Mutating a nanobody against a DUF2294 family protein

The target was a DUF2294 family protein from an Actinomycetota bacterium, possibly a single domain of it: MPTDQVHLRGGELNAALASAVVGIYRTHLGRGPSSACTLHNDDVVTVVMREVMTNAERSLAISGSGPDVSNMRRLFQDTMETDFRVAVERLTDRKVVAFISGNSVNPDVAVETFILDAAL

The starting binder was a nanobody (VHH): EVQLQASGGGFVQPGGSLRLSCAASGAISRIIMTGWFRQAPGKEREFVSAIFPRIPSLHYYADSVKGRFTISRDNSKNTVYLQMNSLRAEDTATYYCAWYVVDDDGDDKLYWGQGTQVTVSS

Backbone model:
């Protein structure tokens, strides 16, 4: 288990945040995105993920149920919130005071935005 | 390998009820989603309802069935159910269950049952 004594900054922090969020996606959706990128400025952290579509979502899209893909993804994002908060708070040593999820099916993109209680 | 057996279809008058069952057998390590889809002749398969077991109380329904259909799961029997009330002619279709699982290697797999016919005679 990694120690809490590791203090990450800049690019290392961004990579750790992206990896944590991707891992949570994989756990909840069964598959993680192809790529992820973390941006942060002041008290805002955003993880942008691309090619997030799962086999279940792909099956729905093929069947003409494209709008349902977005709805299901939003519901999953809501249910991942606790895991996201734990990971982000641990990695940033801040509290998450707001969590905002967004998604698009075409193009296949998801975003997880966290407002922290203090600047990084 | 996971095998799904769907049952409970049949012939019913408009306004009637049916309960579908889908039992899963085989090695299942983690369940992401279980649910139901349907396909009428000459139409594309469409989503009906799903449960996301790792997300408490999350039950999702297509707009066309909200308030009439109820999805449920029995963990002890590896079975998902679809209670269909107030059935209409447009509900006539072959109903397929689907289980989205992840194996121990982290590979996601989507399994389909063979289908069970629901016919609502007008």
């Amino acid at each position: 288990m990694p120690t809490d004594q590791v203090h990450l900054r800049g690019g290392e922090l961004n990579a750790a945040l992206a990896s944590a969020v991707v891992g949570i996606y994989r756990t909840h959706l069964g598959r993680g995105p192809s790529s992820a990128c973390t941006l942060h400025n002041d008290d805002v952290v955003t993880v942008v993920m691309r090619e997030v579509m799962t086999n279940a979502e792909r099956s729905l899209a093929i069947s003409g149920s494209g709008p349902d893909v977005s709805n299901m993804r939003r519901l999953f994002q809501d249910t991942m919130e606790t895991d996201f908060r734990v990971a982000v708070e641990r990695l940033t040593d801040r509290k998450v005071v707001a969590f905002i999820s967004g998604n698009s099916v075409n193009p296949d993109v998801a975003v997880e935005t966290f407002i922290l209680d203090a600047a990084l | 390998e996971v095998q799904l057996q769907a049952s409970g279809g049949g012939f019913v008058q408009p306004g009637g009820s049916l309960r579908l069952s889908c039992a899963a057998s085989g090695a299942i390590s983690r369940i992401i989603m279980t649910g139901w889809f349907r396909q009428a002749p000459g139409k594309e398969r469409e989503f009906v309802s799903a449960i996301f077991p790792r997300i408490p109380s999350l039950h999702y329904y297509a707009d066309s069935v909200k308030g009439r259909f109820t999805i449920s799961r029995d963990n002890s029997k590896n079975t998902v159910y679809l209670q269909m009330n107030s059935l209409r002619a447009e509900d006539t279709a072959t109903y397929y269950c689907a289980w989205y699982v992840v194996d121990d290697d982290g590979d996601d797999k989507l399994y389909w049952g063979q289908g069970t016919q629901v016919t609502v005679s007008s």

The site on the target comprised helical residues R26 to L29, N55, A56, S59, L60, M72, L75, F76 and T79, together with loop residues G30, R31, T54 and S63 to P67. Numbering runs sequentially along each chain, without an antibody scheme, and all mutations were in the binder. The structures and binding outcomes described here were all computed by a predictive model, and none was measured. The starting nanobody could not be placed reliably on the target, and it served as the best design so far when the trials began.

Trial 1. I32Y + I55L ranked lower than the start and was dropped. It put a large phenolic ring in CDR1 and moved a side-chain branch in CDR2 one carbon farther from the backbone. Neither design had a dependable binding mode, so contacts could not explain the loss or apportion it between the mutations.

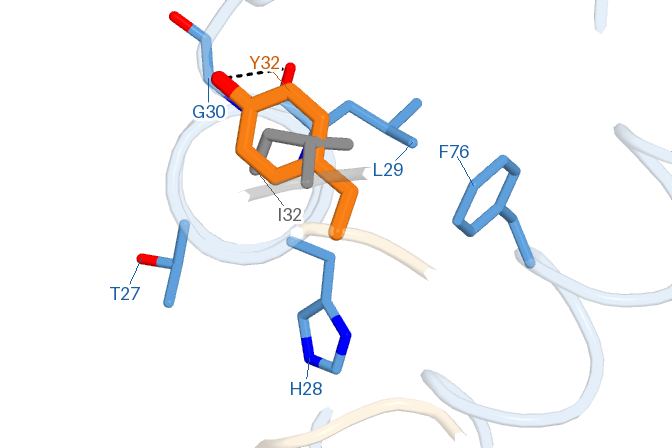
Close-up of binder I32Y with target T27, H28, L29, G30 and F76; in the close-ups the old side chain is gray, the new one orange and the target's residues blue. Throughout, dashed lines are the polar contacts of just the one model drawn; the text follows the consensus of the predictions, so the two can differ.

Trial 2. F52Y + D108V was predicted to be deleterious. The CDR2 ring gained a hydroxyl, while a CDR3 carboxylate gave way to a branched hydrocarbon that cannot form salt bridges. With the docking still uncertain, no particular interaction could be blamed, and the starting design stayed.

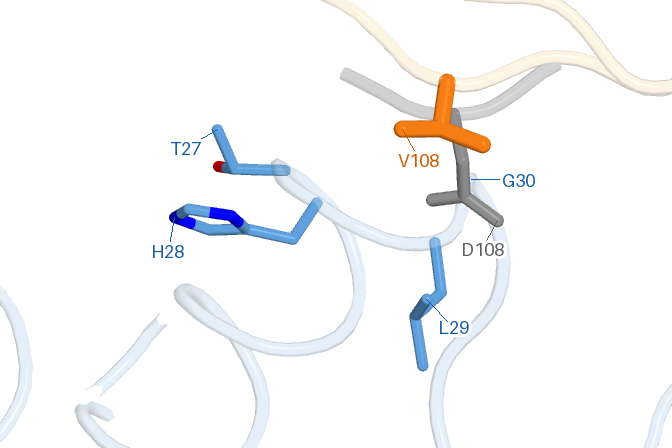
Binder D108V with target T27, H28, L29 and G30, the old binder superposed on the new pose.

Trial 3. F52I + D108E also ranked lower and was set aside. This time CDR2 position 52 stayed hydrophobic but lost its ring, and CDR3 position 108 kept its charge on a longer arm. Preserving the general chemistry of both residues was not enough, though no trustworthy interface was available to show why.

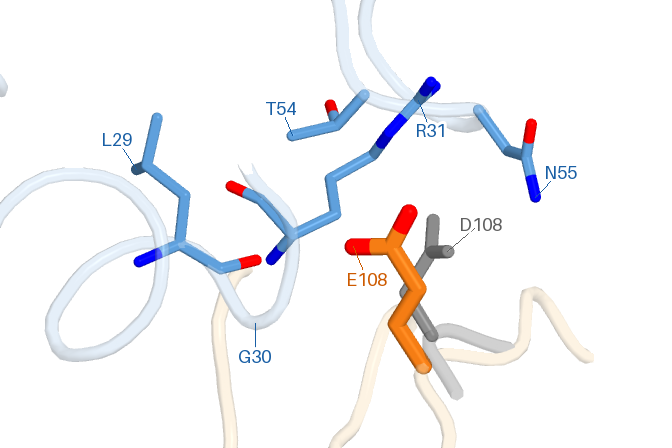
Binder D108E with target L29, G30, R31, T54 and N55.

Trial 4. F52L was predicted to be neutral and was not adopted. Leucine, like phenylalanine, is nonpolar and branches at the gamma carbon, which may make it a passable substitute in CDR2. A tie between two designs with unsettled docking, however, said little about the ring's value in a formed interface.

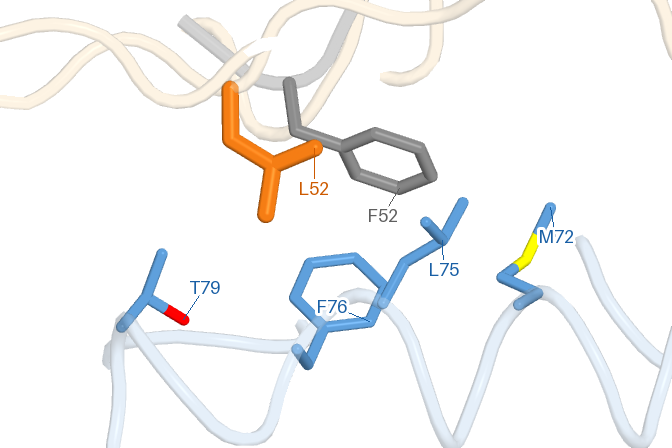
Binder F52L with target M72, L75, F76 and T79.

Trial 5. Y100F left the ranking essentially unchanged. Removing the hydroxyl from this CDR3 residue preserved its aromatic bulk, and the nanobody's placement remained unresolved. The hydroxyl apparently mattered little in this background, and the tyrosine was retained.

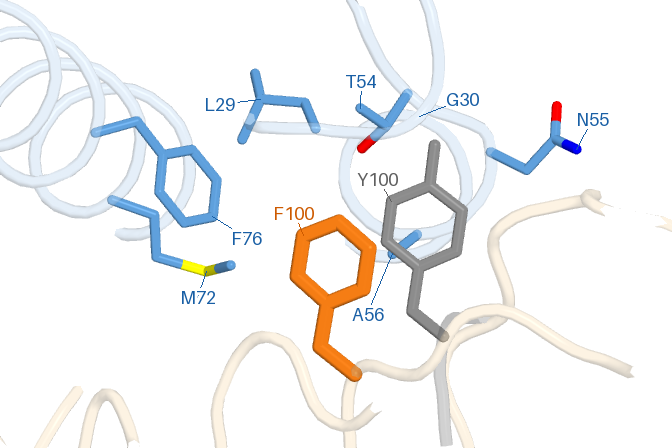
Binder Y100F with target L29, G30, T54, N55, A56, M72 and F76.

Trial 6. For Y100F + L110I, the prediction was neutral as well, and the start remained the best design so far. Since Y100F alone had made little difference, exchanging leucine for its isomer farther along CDR3 seemed to add little either way. No contacts could be assigned with confidence.

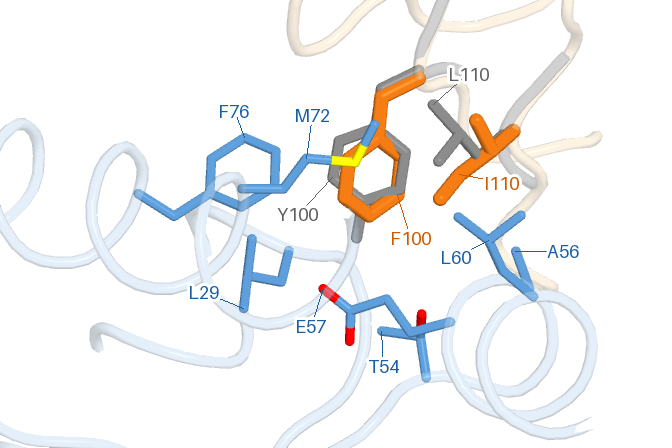
Binder Y100F + L110I with target L29, T54, A56, E57, L60, M72 and F76, the old binder superposed on the new pose.

Trial 7. F52Y on its own was computed to be unfavorable and was discarded, which suggested that it had contributed to the loss in trial 2. A hydroxyl is costly to bury without a hydrogen-bond partner, and that would fit the tolerance of leucine at this CDR2 position. The docking was too uncertain to confirm it.

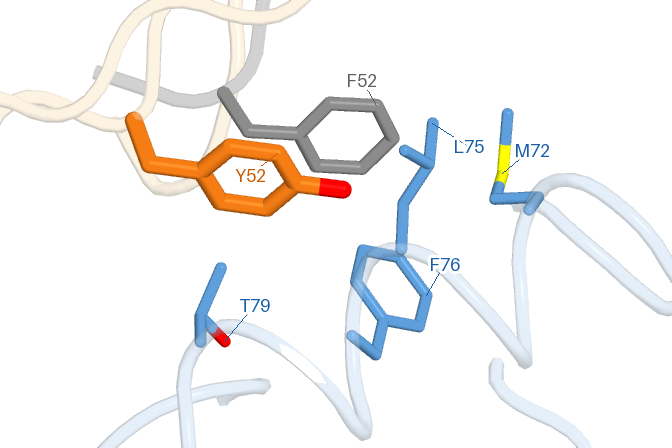
Binder F52Y with target M72, L75, F76 and T79.

Trial 8. L110F was expected to reduce affinity, so leucine stayed. Given the apparent tolerance of isoleucine, this CDR3 position may suit a medium aliphatic side chain better than a broad, rigid ring. That inference rested on the rankings alone, as the variant had no well-defined interface.

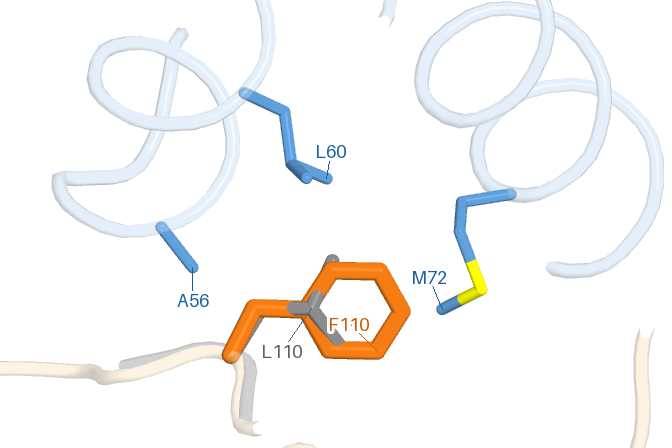
Binder L110F with target A56, L60 and M72, the old binder superposed on the new pose.

Trial 9. R30Y + D108G ranked below the start and went no further. It removed a positive charge from CDR1 and a negative one from CDR3, where glycine would also loosen the backbone. No reliable contacts accounted for the result. Each replacement of binder D108 had accompanied a loss, but always alongside another mutation.

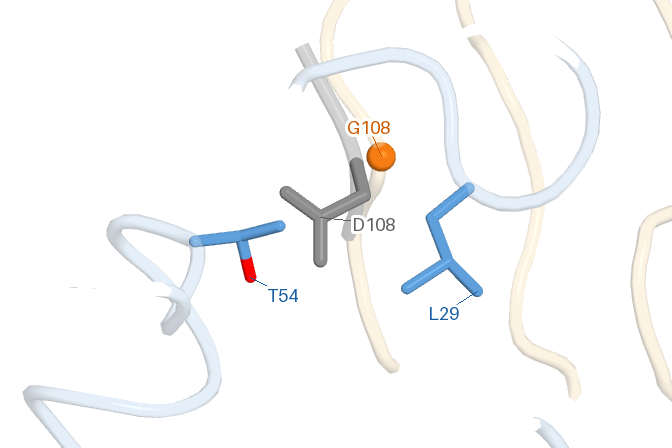
Binder D108G with target L29 and T54, the old binder superposed on the new pose.

Trial 10. I32Q was predicted to be deleterious and was not kept. A flexible polar amide replaced a compact hydrocarbon in CDR1. Together with trial 1, this hinted that the position preferred a compact nonpolar residue, although the model again failed to settle on a binding mode.

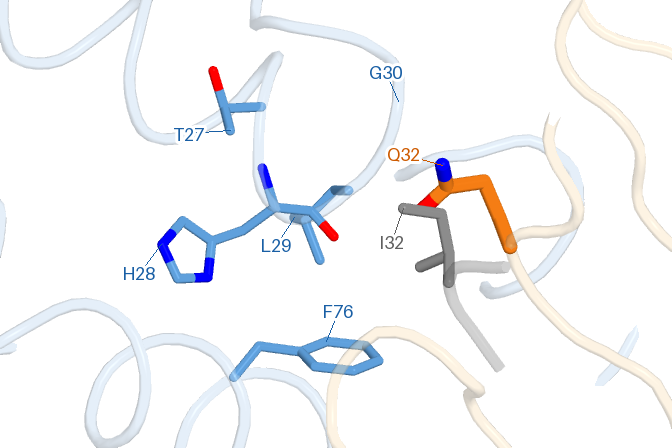
Binder I32Q with target T27, H28, L29, G30 and F76.

Trial 11. F52Y + I55S was computed to be unfavorable, leaving the start in place. Both mutations put hydroxyls into a hydrophobic stretch of CDR2, and serine also took away bulk. Because F52Y was already a liability alone and the docking remained ambiguous, the serine's own effect could not be read.

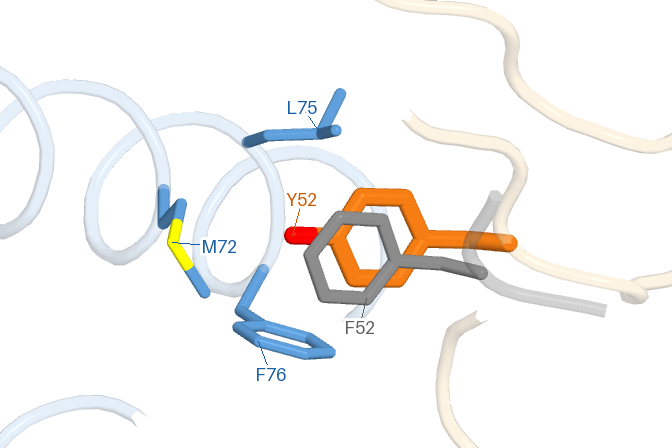
Binder F52Y with target M72, L75 and F76.

Trial 12. R54A + Y100N ranked far higher and became the best design so far. The nanobody now took up a defined position on the target. In CDR3, N100 hydrogen-bonded to the target's T54 and to the backbone of its A56, and also lay against that alanine. In CDR2, A54 only grazed the target's H28. A short amide is well suited to reaching backbone groups where an aromatic ring might be too large, and trimming the arginine may have removed an obstructing, charged side chain. Neither mutation was tried alone, so the gain belonged to the pair.

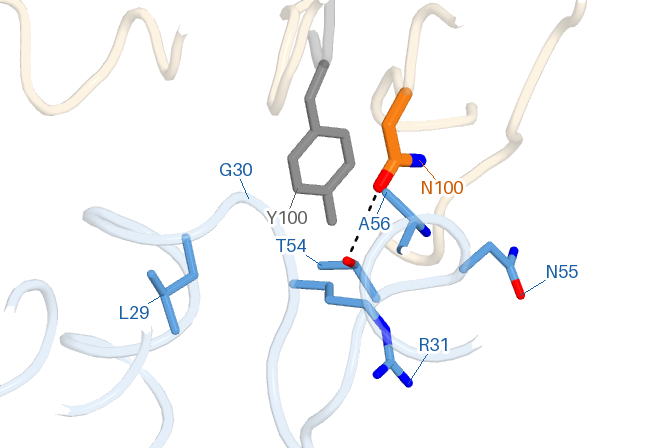
Binder Y100N with target L29, G30, R31, T54, N55 and A56.

Trial 13. L58P + D107T was expected to enhance affinity and was carried forward. L58 in CDR2 had rested against the target's F76, and D107 in CDR3 had formed a salt bridge with the target's R31, yet neither replacement kept a persistent contact. Elsewhere, framework F47 gained a backbone hydrogen bond to the target's S65 and settled against its G66 and P67. The binder also gave up hydrogen bonds from R30 to the backbone of target R26 and from Y60 to target D68, as well as the contact of I55 with target T79. The benefit therefore seemed indirect: proline may have restrained CDR2, or the lost salt bridge may have freed the nanobody to seat its framework better. The two effects were not separated.

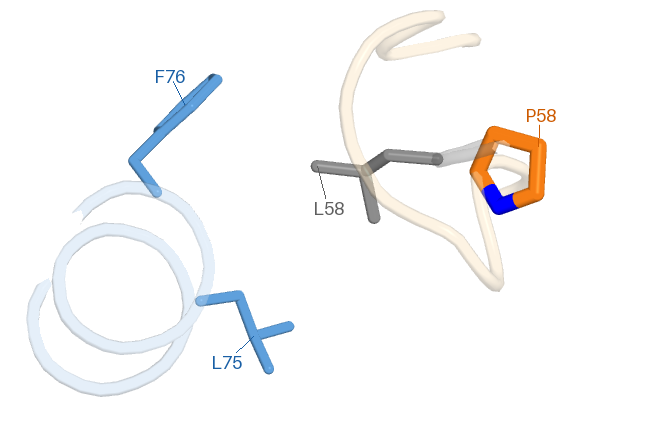
Binder L58P with target L75 and F76.

Trial 14. I55L was predicted to be beneficial, and this variant became the best design so far. The CDR2 residue touched the target's L75 and F76 both before and after, so new partners did not explain the gain. Leucine's more distant branch probably fitted that hydrophobic helix face more closely. The same mutation had been part of the losing pair in trial 1, where it accompanied I32Y in a poorly docked background.

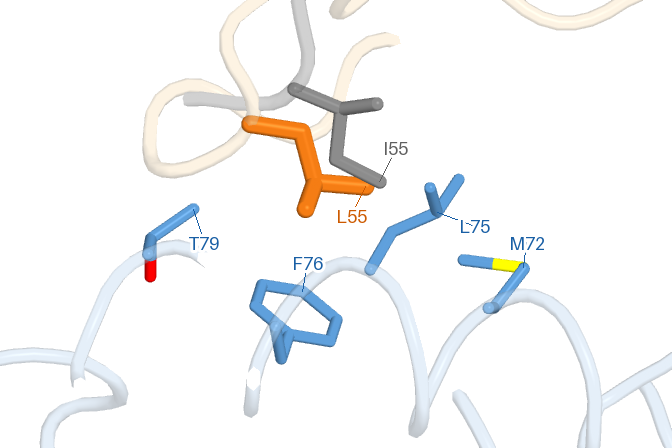
Binder I55L with target M72, L75, F76 and T79.

Trial 15. I32H ranked lower and was rejected. Isoleucine in CDR1 had simply leaned on the target's T54. Histidine kept that contact, hydrogen-bonded to the target's T54 and E57, and reached its F76, while binder R30 and L110 picked up contacts with target L29 and A56, respectively. The richer set of contacts did not explain the loss. Perhaps the new hydrogen bonds failed to repay the cost of taking a polar group out of water, which would also fit the glutamine result.

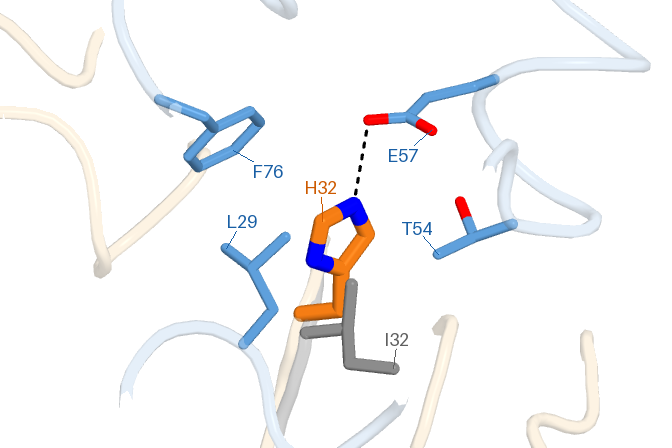
Binder I32H with target L29, T54, E57 and F76.

Trial 16. M33Y + N100L was computed to be strongly unfavorable and was abandoned. M33 in CDR1 and N100 in CDR3 had both sat against the target's A56, with the asparagine hydrogen-bonded to its backbone. After the mutations, the nanobody no longer had a reliable binding mode. Leucine cannot make that side-chain hydrogen bond, and a rigid tyrosine may crowd a space that flexible methionine fitted. Either or both could have been responsible.

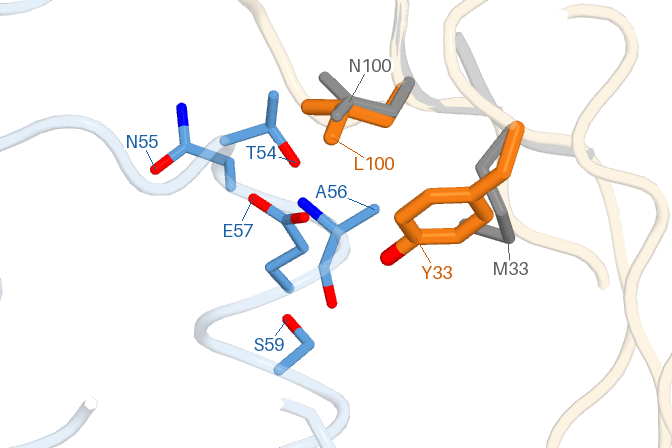
Binder M33Y + N100L with target T54, N55, A56, E57 and S59, the variant superposed on the earlier design's pose.

Trial 17. I32Y + L55F ranked far lower and was not retained. In CDR1, Y32 kept the contact with target T54, extended to L29 and E57, and hydrogen-bonded to E57. In CDR2, F55 still met target F76 but exchanged L75 for M72. Binder R30 gained a contact with target L29, and binder V102 and the G106 backbone engaged target R31. Meanwhile, framework F47 lost the target's G66 and P67, and framework Y60 lost P67 too. The larger rings may have tilted the nanobody away from that loop, undoing framework contacts like those gained in trial 13, though neither mutation could be singled out.

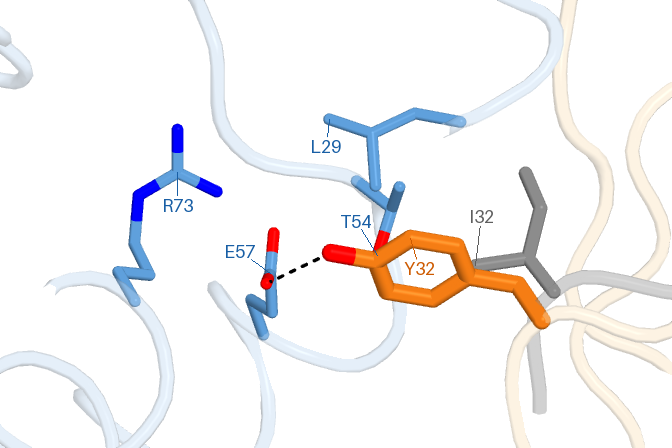
Binder I32Y with target L29, T54, E57 and R73.

The best design overall was that of trial 14, carrying R54A + I55L + L58P + Y100N + D107T. It ranked far above the start and had a confidently predicted interface. Its sequence was: EVQLQASGGGFVQPGGSLRLSCAASGAISRIIMTGWFRQAPGKEREFVSAIFPALPSPHYYADSVKGRFTISRDNSKNTVYLQMNSLRAEDTATYYCAWNVVDDDGTDKLYWGQGTQVTVSS

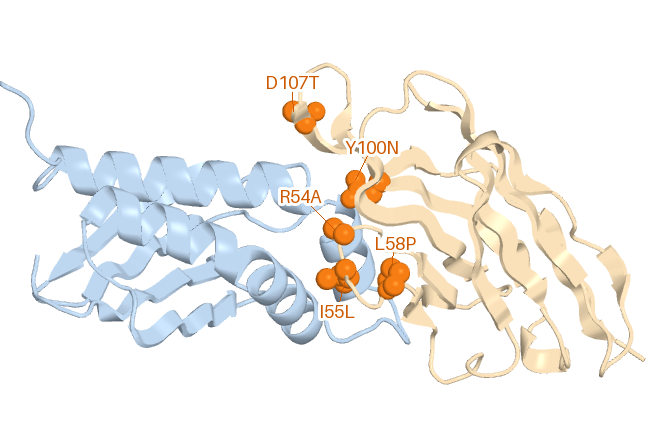
The whole final complex, with the target pale blue, the binder pale orange and the side chains that differ from the start as orange spheres.

Against this target, the predictions favored a nonpolar CDR2 over the hydrophobic helical surface. Binder F52 covered target L60, M72 and F76, the small A54 met F76, L55 fitted against L75 and F76, and P56 touched T79. The framework extended this surface: binder F37 and F47 met target L60, E46 lay against G64, F47 followed the G64 to P67 loop with backbone hydrogen bonds, and Y60 contacted P67 and M72.

Around the target's T54, N55 and A56, the favored design combined short polar side chains with aliphatic ones. Binder N100 hydrogen-bonded to the A56 backbone, and D108 hydrogen-bonded to N55 and formed a salt bridge with R31. Binder I32, M33 and L110 supplied nonpolar contacts to target T54, A56 and N55, respectively. Nearby, binder R30 hydrogen-bonded to the backbone of target T27 and H28, and both it and V102 lay against target G30.

The predictions argued against polar or aromatic replacements at binder position 32, tyrosine at 52 and phenylalanine at 110, the last two tested only before the docking was defined. From paired mutations alone, they also counseled caution in replacing binder M33, N100 or D108, or enlarging L55. They favored a close fit that kept the framework on the target's loop over simply adding contacts.